# Designing a nanobody against an SMI1/KNR4 family protein

The target is an SMI1/KNR4 family protein from Metabacillus fastidiosus.

Target sequence: MDHWTDMIAVMMSVKQEMQKYDKEKLWGYYLPETAAAESKITEAENCLGFFLDPYYKEFLKHANGWKGFSQTIDLFGTEELCQSEDMKYANMILNAIENSVIEESSFSRDQLLPIAATKTDKDLFVLTKWNKSSPRIVIWFAGEEVERFDNFKQFFLAMIDYNKDDLDYLKDHD

Starting nanobody, numbered sequentially along the chain: DVQLVESGGGLVQPGGSLRLSCAASESISKIRKLAWYRQGPGEQRELVAVIFRIQGTHYADSVKGRFTISRDNAKNMVYLLMSNLRPEDTAVYYCNRDKDGPWGQGTQVTVSS

Predicted structure:
């Protein structure tokens, strides 16, 4: 059962419709990156020093990141995950979050992997580092915790819904 | 259920400026879209400006270049800076996240000489 192919197709359709109605070009519209080879995922895990979350890894096998995933947020692929300028910036944002905010999340910074960020604001999405006993949640920070998602799949589905809200706006103000 | 309360309206001469404020009863950090609407006498309520959570603002053609929407998530505030006001900007201004309501009392802006 290939849920990722269907979910990616839904998001692509939403983004294509948004591009059609976004006459003022509020955002950029990009295709998802082509699927990551297994060797690229292994290289990223070796560089990071830990295994990627199974849902996120399965996504990467279908799409190796997605620029302009939601508004100006870029969703990272293997090229961003280790020692990229994008990851360096994302870690800067993570490190700038106040200690009290991180403590209230019930995680330490070293338990969190940036997986999506924007270069125009402090919004940051982190995935808890996977191991067999850890939660596999996604947390949205923007100076404070904004929202959390039960796993990477739920994060992806929520971002489809957020993009549909943007599309509804664009259609109403065509 | 977030409550949004508008303020900052008043009487102003043509060409003048006003800054409207919208105070939220709860955090607006998660709210993806916030907007100002206005309703003139006997008219339908219309969108004036919208601000998106991460990036993006959009304005009605009639106010482009004169009005600026902003949000301060830390203070739970949305603002509308109105410049070069015209008599046709006379309306009750409302802040809301959804065009279908619920609506607050709004704040009256009157532009007359």
């Amino acid at each position: 059962m290939d849920h990722w192919t269907d979910m990616i197709a839904v998001m692509m359709s939403v983004k294509q419709e948004m591009q059609k109605y976004d006459k003022e070009k509020l955002w950029g519209y990009y295709l998802p990156e082509t699927a990551a080879a297994e060797s690229k995922i292994t290289e990223a895990e070796n560089c990071l020093g830990f295994f990627l979350d199974p849902y996120y890894k399965e996504f990467l096998k279908h799409a190796n990141g997605w620029k302009g995933f939601s508004q100006t947020i870029d969703l990272f692929g293997t090229e961003e995950l280790c020692q990229s300028e994008d990851m360096k910036y994302a870690n800067m944002i993570l490190n700038a979050i106040e200690n009290s905010v991180i403590e209230e999340s019930s995680f330490s910074r070293d338990q969190l992997l940036p997986i999506a960020a924007t270069k125009t604001d402090k919004d940051l999405f982190v995935l808890t580092k996977w191991n067999k006993s850890s939660p596999r949640i996604v947390i949205w920070f923007a100076g404070e915790e904004v929202e959390r998602f039960d796993n990477f799949k739920q994060f992806f589905l929520a971002m489809i819904d957020y993009n549909k809200d943007d599309l509804d706006y664009l259609k109403d103000h065509d | 259920d977030v409550q949004l309360v508008e303020s900052g309206g008043g009487l102003v001469q043509p060409g003048g400026s006003l800054r409207l404020s919208c105070a939220a009863s709860e955090s607006i950090s998660k709210i993806r879209k916030l907007a100002w609407y206005r309703q003139g006498p006997g008219e339908q309520r219309e969108l004036v400006a919208v601000i998106f959570r991460i990036q993006g603002t959009h304005y009605a053609d009639s106010v482009k270049g004169r009005f600026t929407i902003s949000r301060d998530n830390a203070k739970n505030m949305v603002y509308l800076l109105m410049s070069n006001l015209r008599p046709e900007d006379t309306a009750v201004y409302y802040c809301n996240r959804d065009k279908d309501g619920p609506w607050g009392q709004g704040t009256q802006v009157t532009v007359s000489s």

All structures and outcomes here are computed predictions, not laboratory measurements.

## CDR2 and neighbouring CDR1

The first variant carries G56T, at a CDR2 glycine with no steady target contact. Once G56T is made, the predicted interaction is greatly strengthened, and this variant becomes the reference, the design to build on and compare against. Thr56 packs on and hydrogen-bonds to target Trp27, and binder His58 gains contact with target Leu26. Binder residues 54 and 55 lose backbone hydrogen bonds, and His58 stops packing on target Glu24. Threonine's methyl and hydroxyl groups probably more than repay these losses.

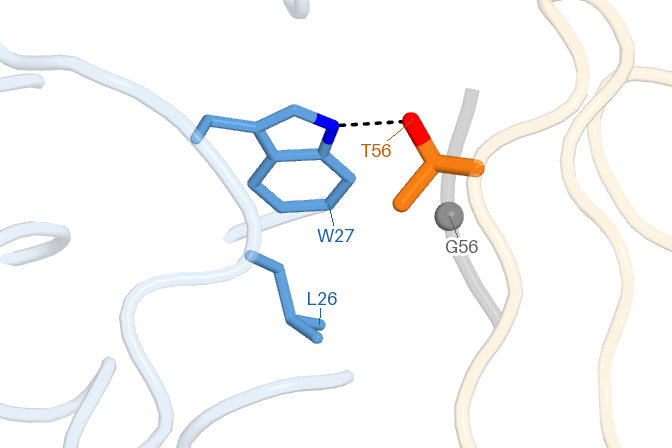
G56T beside target Leu26 and Trp27, with the old side chain gray, the new one orange and target residues blue. Each close-up shows one of several predicted models, with close polar atoms joined by dashes; some don't hold up in repeat predictions, and the text doesn't count them.

R32L replaces a CDR1 arginine that lies against target Tyr162. Following R32L, the target is predicted to be bound far worse than by the reference. No reliable complex emerges. Leucine lacks arginine's reach and charge, which may matter near target Asp166, its salt-bridge partner in the starting design.

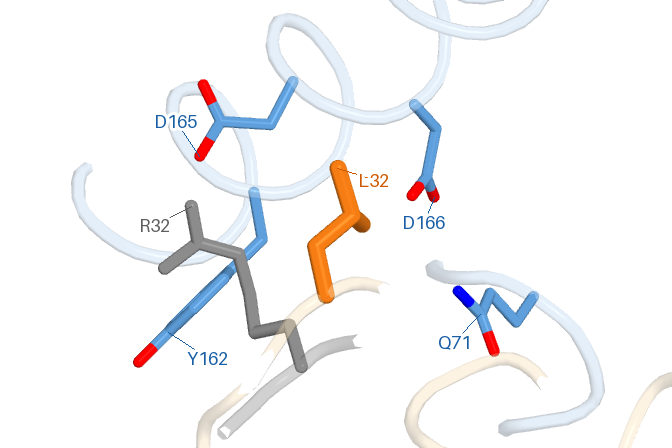
R32L with target Gln71, Tyr162, Asp165 and Asp166.

F52M changes a CDR2 phenylalanine that packs against target Trp27, Gln71 and Tyr169. Predicted affinity with F52M is severely compromised. The binder cannot be placed with confidence, perhaps because flexible methionine is a poor stand-in for a flat ring among aromatic neighbours.

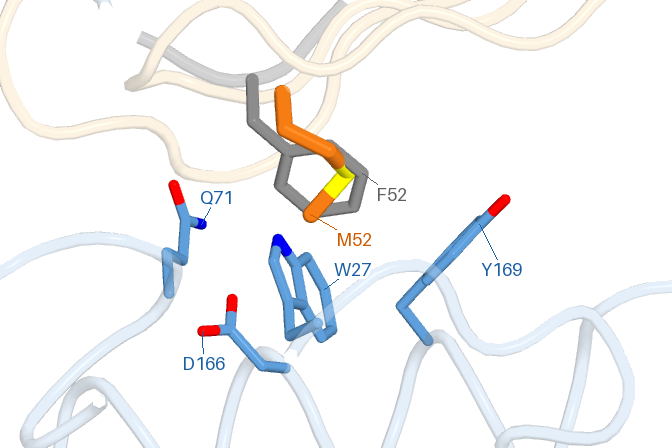
F52M with target Trp27, Gln71, Asp166 and Tyr169.

F52I puts a branched side chain among the same target residues. The model suggests that F52I leaves affinity much lower than before, and the binding geometry is again uncertain. Hydrophobicity alone seems insufficient, and the reference keeps Phe52.

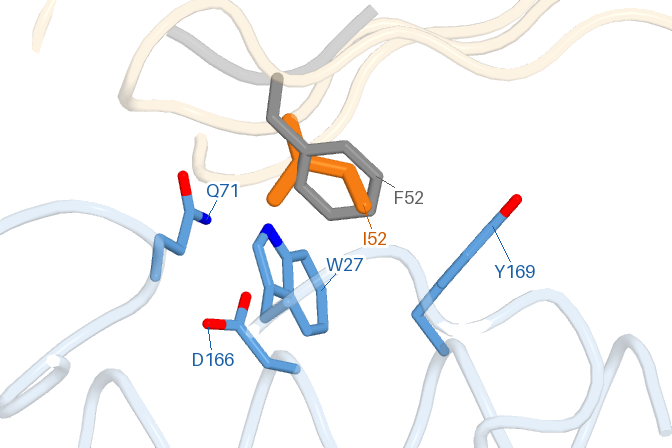
F52I with target Trp27, Gln71, Asp166 and Tyr169.

I54L alters a CDR2 residue that touches target Gln71, Ile73, Thr118 and Asp123. By prediction, I54L leaves the binder gripping the target more tightly, and it joins the reference. Leu54 gives up Thr118, keeps the other contacts and adds a backbone hydrogen bond to target Thr120. Moving the branch away from the backbone may let the loop settle better.

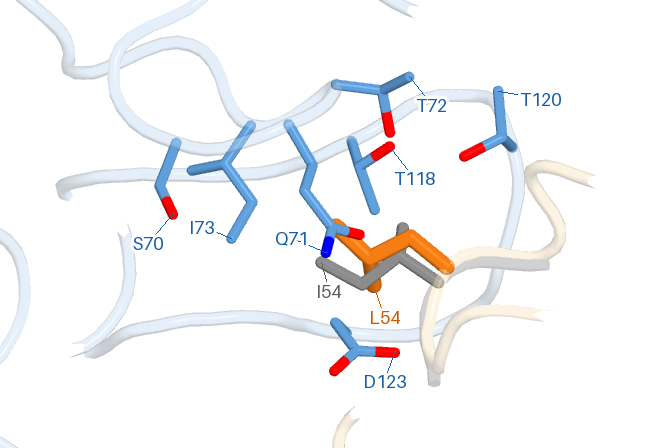
I54L with target Gln71, Ile73, Thr118, Thr120 and Asp123.

H58N replaces a CDR2 histidine that hydrogen-bonds to target Glu24 and Tyr169 and packs on Leu26 and Tyr169. With H58N, the modelled binder holds the target less firmly, so His58 stays. Asparagine keeps the Leu26 contact and the Tyr169 hydrogen bond, but loses the Glu24 bond and the packing on Tyr169. The larger ring probably spans these partners better.

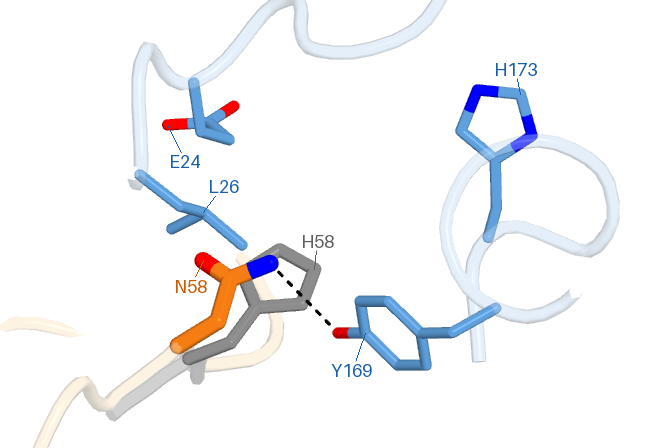
H58N with target Glu24, Leu26, Tyr169 and His173.

## CDR3 and the target's helical face

The next variant combines K33V, V50P, R53S and K99E. Binder Lys33 and Val50 rest on target Tyr169, binder Arg53 rests on target Trp140, and Lys99 in CDR3 has no steady partner. Once these substitutions are made, the predicted interaction is strengthened, and all four enter the reference.

Val33 and Pro50 still pack on Tyr169, while Ser53 hydrogen-bonds to target Gln71 and Glu99 to target His173. CDR1 also shifts: Ser29 meets target Val146, and Lys30 meets target Trp140 and Tyr162. Binder Ser27 and Ser29 lose hydrogen bonds to target Glu144, and Arg32 loses one to the Tyr162 backbone. The new contacts may explain the gain, but no single substitution can be credited.

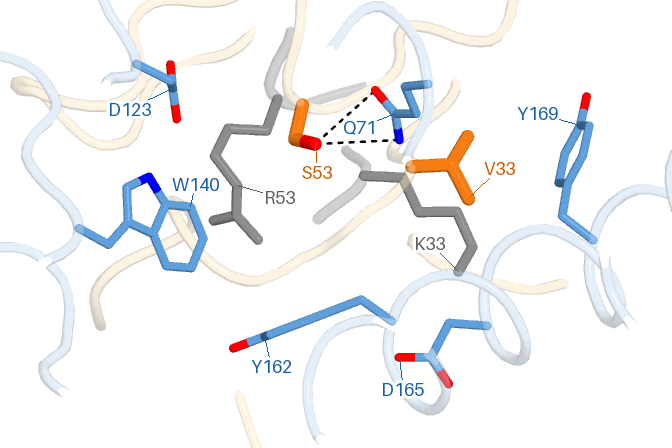
R53S and K33V with target Gln71, Asp123, Trp140, Tyr162, Asp165 and Tyr169.

D98K reverses the charge of a CDR3 residue without a steady target contact. Following D98K, the target is expected to be bound about as well as by the reference, which is retained. Lys98 only grazes target Asp172, probably too loosely for the opposite charges to matter.

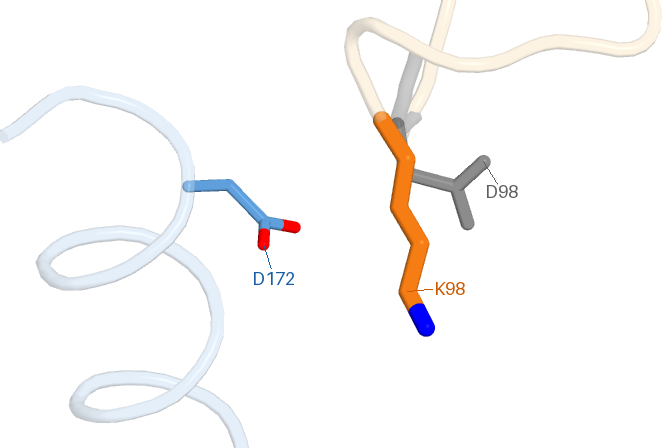
D98K near target Asp172.

V33Y enlarges the CDR1 valine resting on target Tyr169. Predicted affinity with V33Y is compromised, so the reference stands. Tyr33 still touches Tyr169, but binder Tyr37 loses its hydrogen bond to target His173, and binder Phe52 leaves target Gln71. The bulky ring may push neighbouring contacts apart.

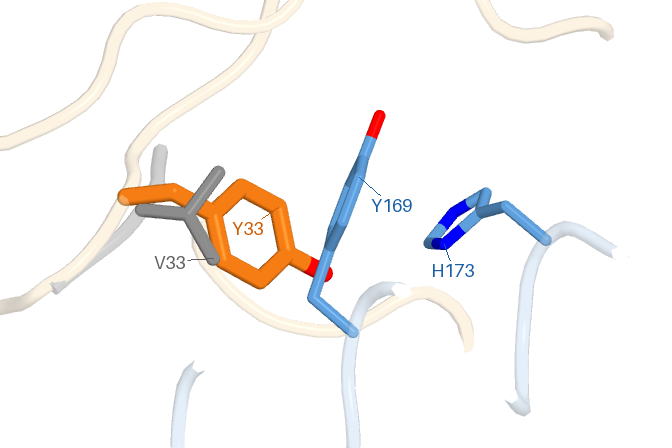
V33Y with target Tyr169 and His173.

## CDR1 and the edges of the interface

K30R changes a binder lysine that lies across target Trp140, Val146, Glu147 and Tyr162 and forms a salt bridge with Glu147. The model suggests that K30R leaves affinity about where it was, and Lys30 is kept. Arginine preserves the packing without the salt bridge, so a long side chain covering this patch may matter more than the ion pair.

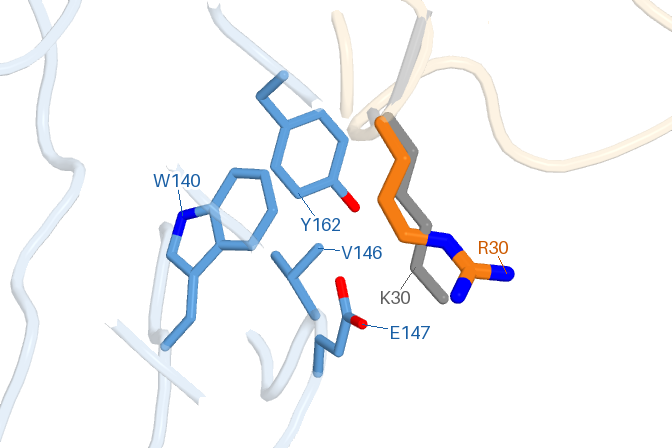
K30R with target Trp140, Val146, Glu147 and Tyr162.

V33I adds one carbon to the binder side chain on target Tyr169. In the prediction, V33I leaves the binder attached less tightly, and Val33 stays. Ile33 maintains that contact, but framework residues Tyr37 and Leu47 both lose target His173. As with tyrosine, extra bulk here seems to pull the framework away from the target helix.

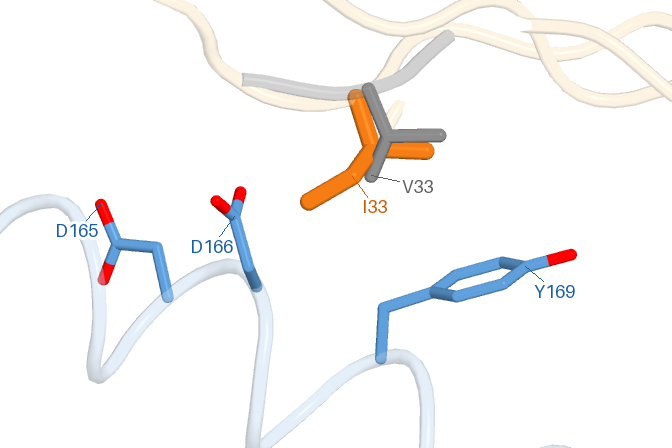
V33I with target Asp165, Asp166 and Tyr169.

Q55A shortens a CDR2 glutamine that packs on and hydrogen-bonds to target Asp121. With Q55A, the modelled binder holds the target less firmly, and the substitution is dropped. Alanine merely brushes target Thr120 and Asp121. Binder Lys30 also loses target Trp140, and binder Ser53 loses its bond to target Gln71. Glutamine's polar reach probably helps position the loop.

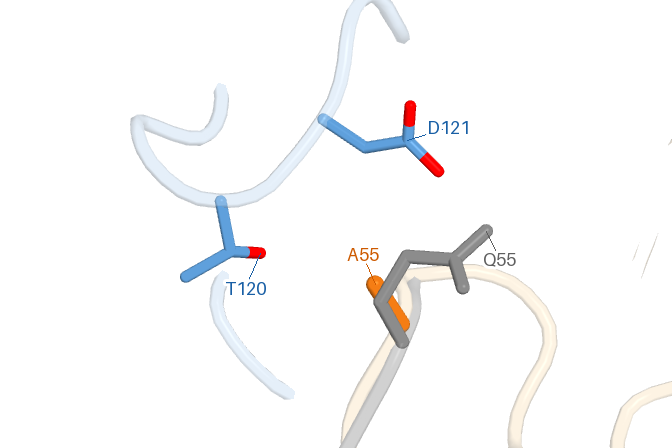
Q55A with target Thr120 and Asp121.

S29D introduces a charge where the binder's serine touches target Val146. Once S29D is made, the predicted interaction is essentially preserved, and the reference is unchanged. Asp29 makes the same contact, suggesting that this position tolerates either small polar residue.

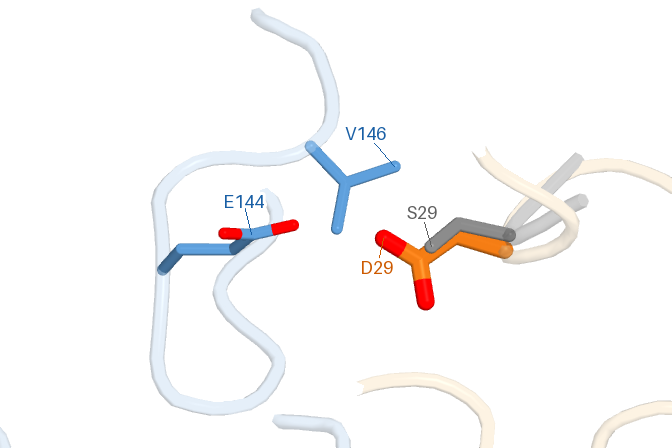
S29D with target Glu144 and Val146.

## The central contacts of CDR1 and CDR2

T56Y replaces the binder threonine that packs on target Leu26 and Trp27 and hydrogen-bonds to Trp27. Following T56Y, the target is predicted to be bound far worse than by the reference, which keeps Thr56. No dependable arrangement is found. A site that favors threonine over glycine may still lack room for a ring.

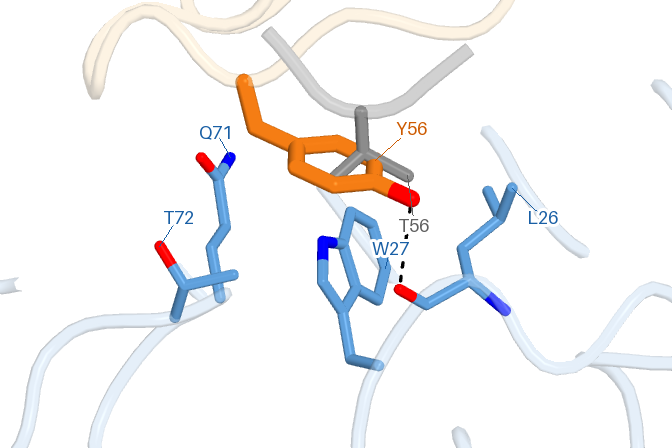
T56Y with target Leu26, Trp27, Gln71 and Thr72.

Another variant combines R32I, F52L, S53N and L54G. In the reference, Arg32 hydrogen-bonds to target Ser70 and Asn163, packs on Gln71, Tyr162, Asp165 and Asp166, and forms a salt bridge with Asp166. Binder Phe52 lies against target Leu26, Trp27, Gln71 and Tyr169, and binder Ser53 bonds to Gln71. Binder Leu54 packs on target Gln71, Ile73 and Asp123, and its backbone bonds to Gln71 and Thr120.

Predicted affinity for this combination is severely compromised, and it is discarded. The complex is too uncertain to assign contacts. Losing Arg32 or Phe52 could suffice, given the earlier single substitutions, but the effects cannot be separated.

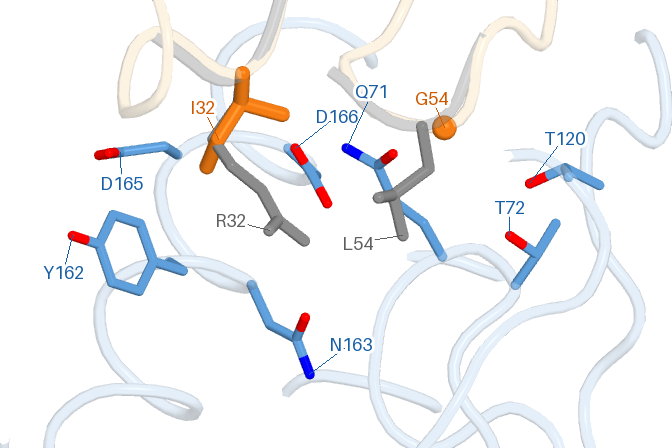
R32I and L54G, laid onto the reference pose, with target Gln71, Thr72, Thr120, Tyr162, Asn163, Asp165 and Asp166.

S29V, R32V, L54A and T56D together alter the binder residues facing target Val146, Asp166, Ile73 and Trp27, respectively. The model suggests that this set leaves affinity much lower than before, so none is kept. The binder's placement is unreliable. Removing Arg32 is a plausible cause, though trimming Leu54 or setting a charge beside Trp27 may contribute.

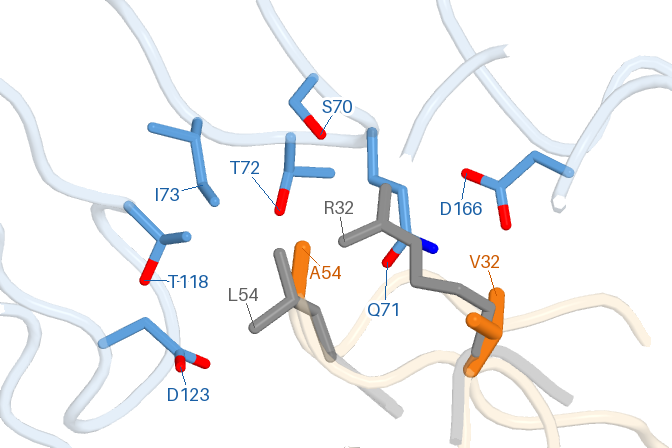
R32V and L54A with target Ser70, Gln71, Thr72, Ile73, Thr118, Asp123 and Asp166.

R32Y substitutes an aromatic ring for the arginine that links target Ser70, Asn163 and Asp166. Computationally, R32Y leaves the binder holding on far less tightly, and Arg32 remains. No convincing complex forms. Tyrosine offers size and a hydroxyl but, like leucine, lacks the positive charge and multiple hydrogen-bond donors that this acidic site seems to need.

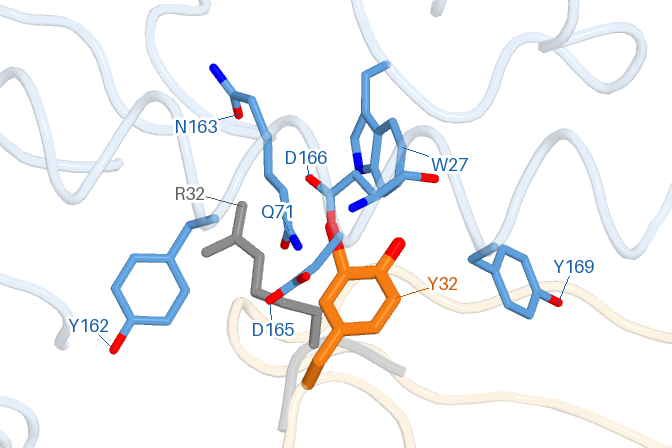
R32Y with target Trp27, Gln71, Tyr162, Asn163, Asp165, Asp166 and Tyr169.

L54Q puts a polar side chain where the binder's leucine meets target Gln71, Ile73 and Asp123. With L54Q, the modelled binder holds the target less firmly, so Leu54 stays. Gln54 keeps the packing and backbone bonds, touches target Thr118 and hydrogen-bonds to Asp123. However, binder Lys30 loses target Trp140, and binder Leu47 loses target His173. Those losses, or the cost of stripping water from an amide, may outweigh the added bond.

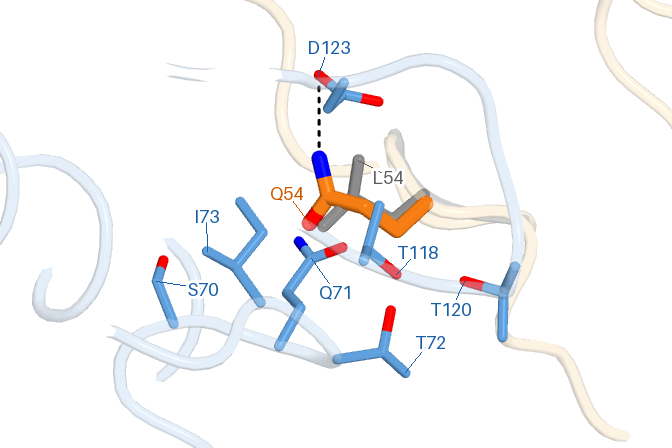
L54Q with target Gln71, Ile73, Thr118, Thr120 and Asp123.

## What the target wants from a binder

The best design carries K33V, V50P, R53S, I54L, G56T and K99E. It has a confidently modelled interface and is predicted to bind far better than the starting nanobody.

Its sequence is: DVQLVESGGGLVQPGGSLRLSCAASESISKIRVLAWYRQGPGEQRELVAPIFSLQTTHYADSVKGRFTISRDNAKNMVYLLMSNLRPEDTAVYYCNRDEDGPWGQGTQVTVSS

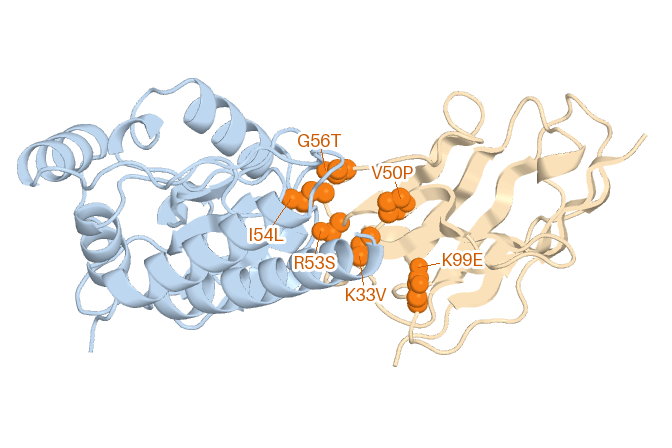
The final complex, with the target pale blue, the binder pale orange and side chains that differ from the start as orange spheres.

The predictions favor an interface anchored by binder Arg32, which brings a long, positive side chain to target Asp166, and binder Phe52, which sets a ring among target Trp27, Gln71 and Tyr169. The rest of CDR2 does best with leucine at 54 beside target Ile73, glutamine at 55 reaching Asp121, a compact threonine at 56 on Trp27, and histidine at 58 by Glu24 and Leu26.

A small valine at 33 suits target Tyr169 and appears to let the framework reach His173. Pro50, Ser53 and Glu99 are supported only as part of a group. Binder positions 29, 30 and 98 tolerate the alternatives tried, with no predicted gain.

The predictions argue against an uncharged residue at 32, a non-aromatic one at 52, extra bulk at 33, a large ring at 56, a polar amide at 54 and shorter side chains at 55 or 58.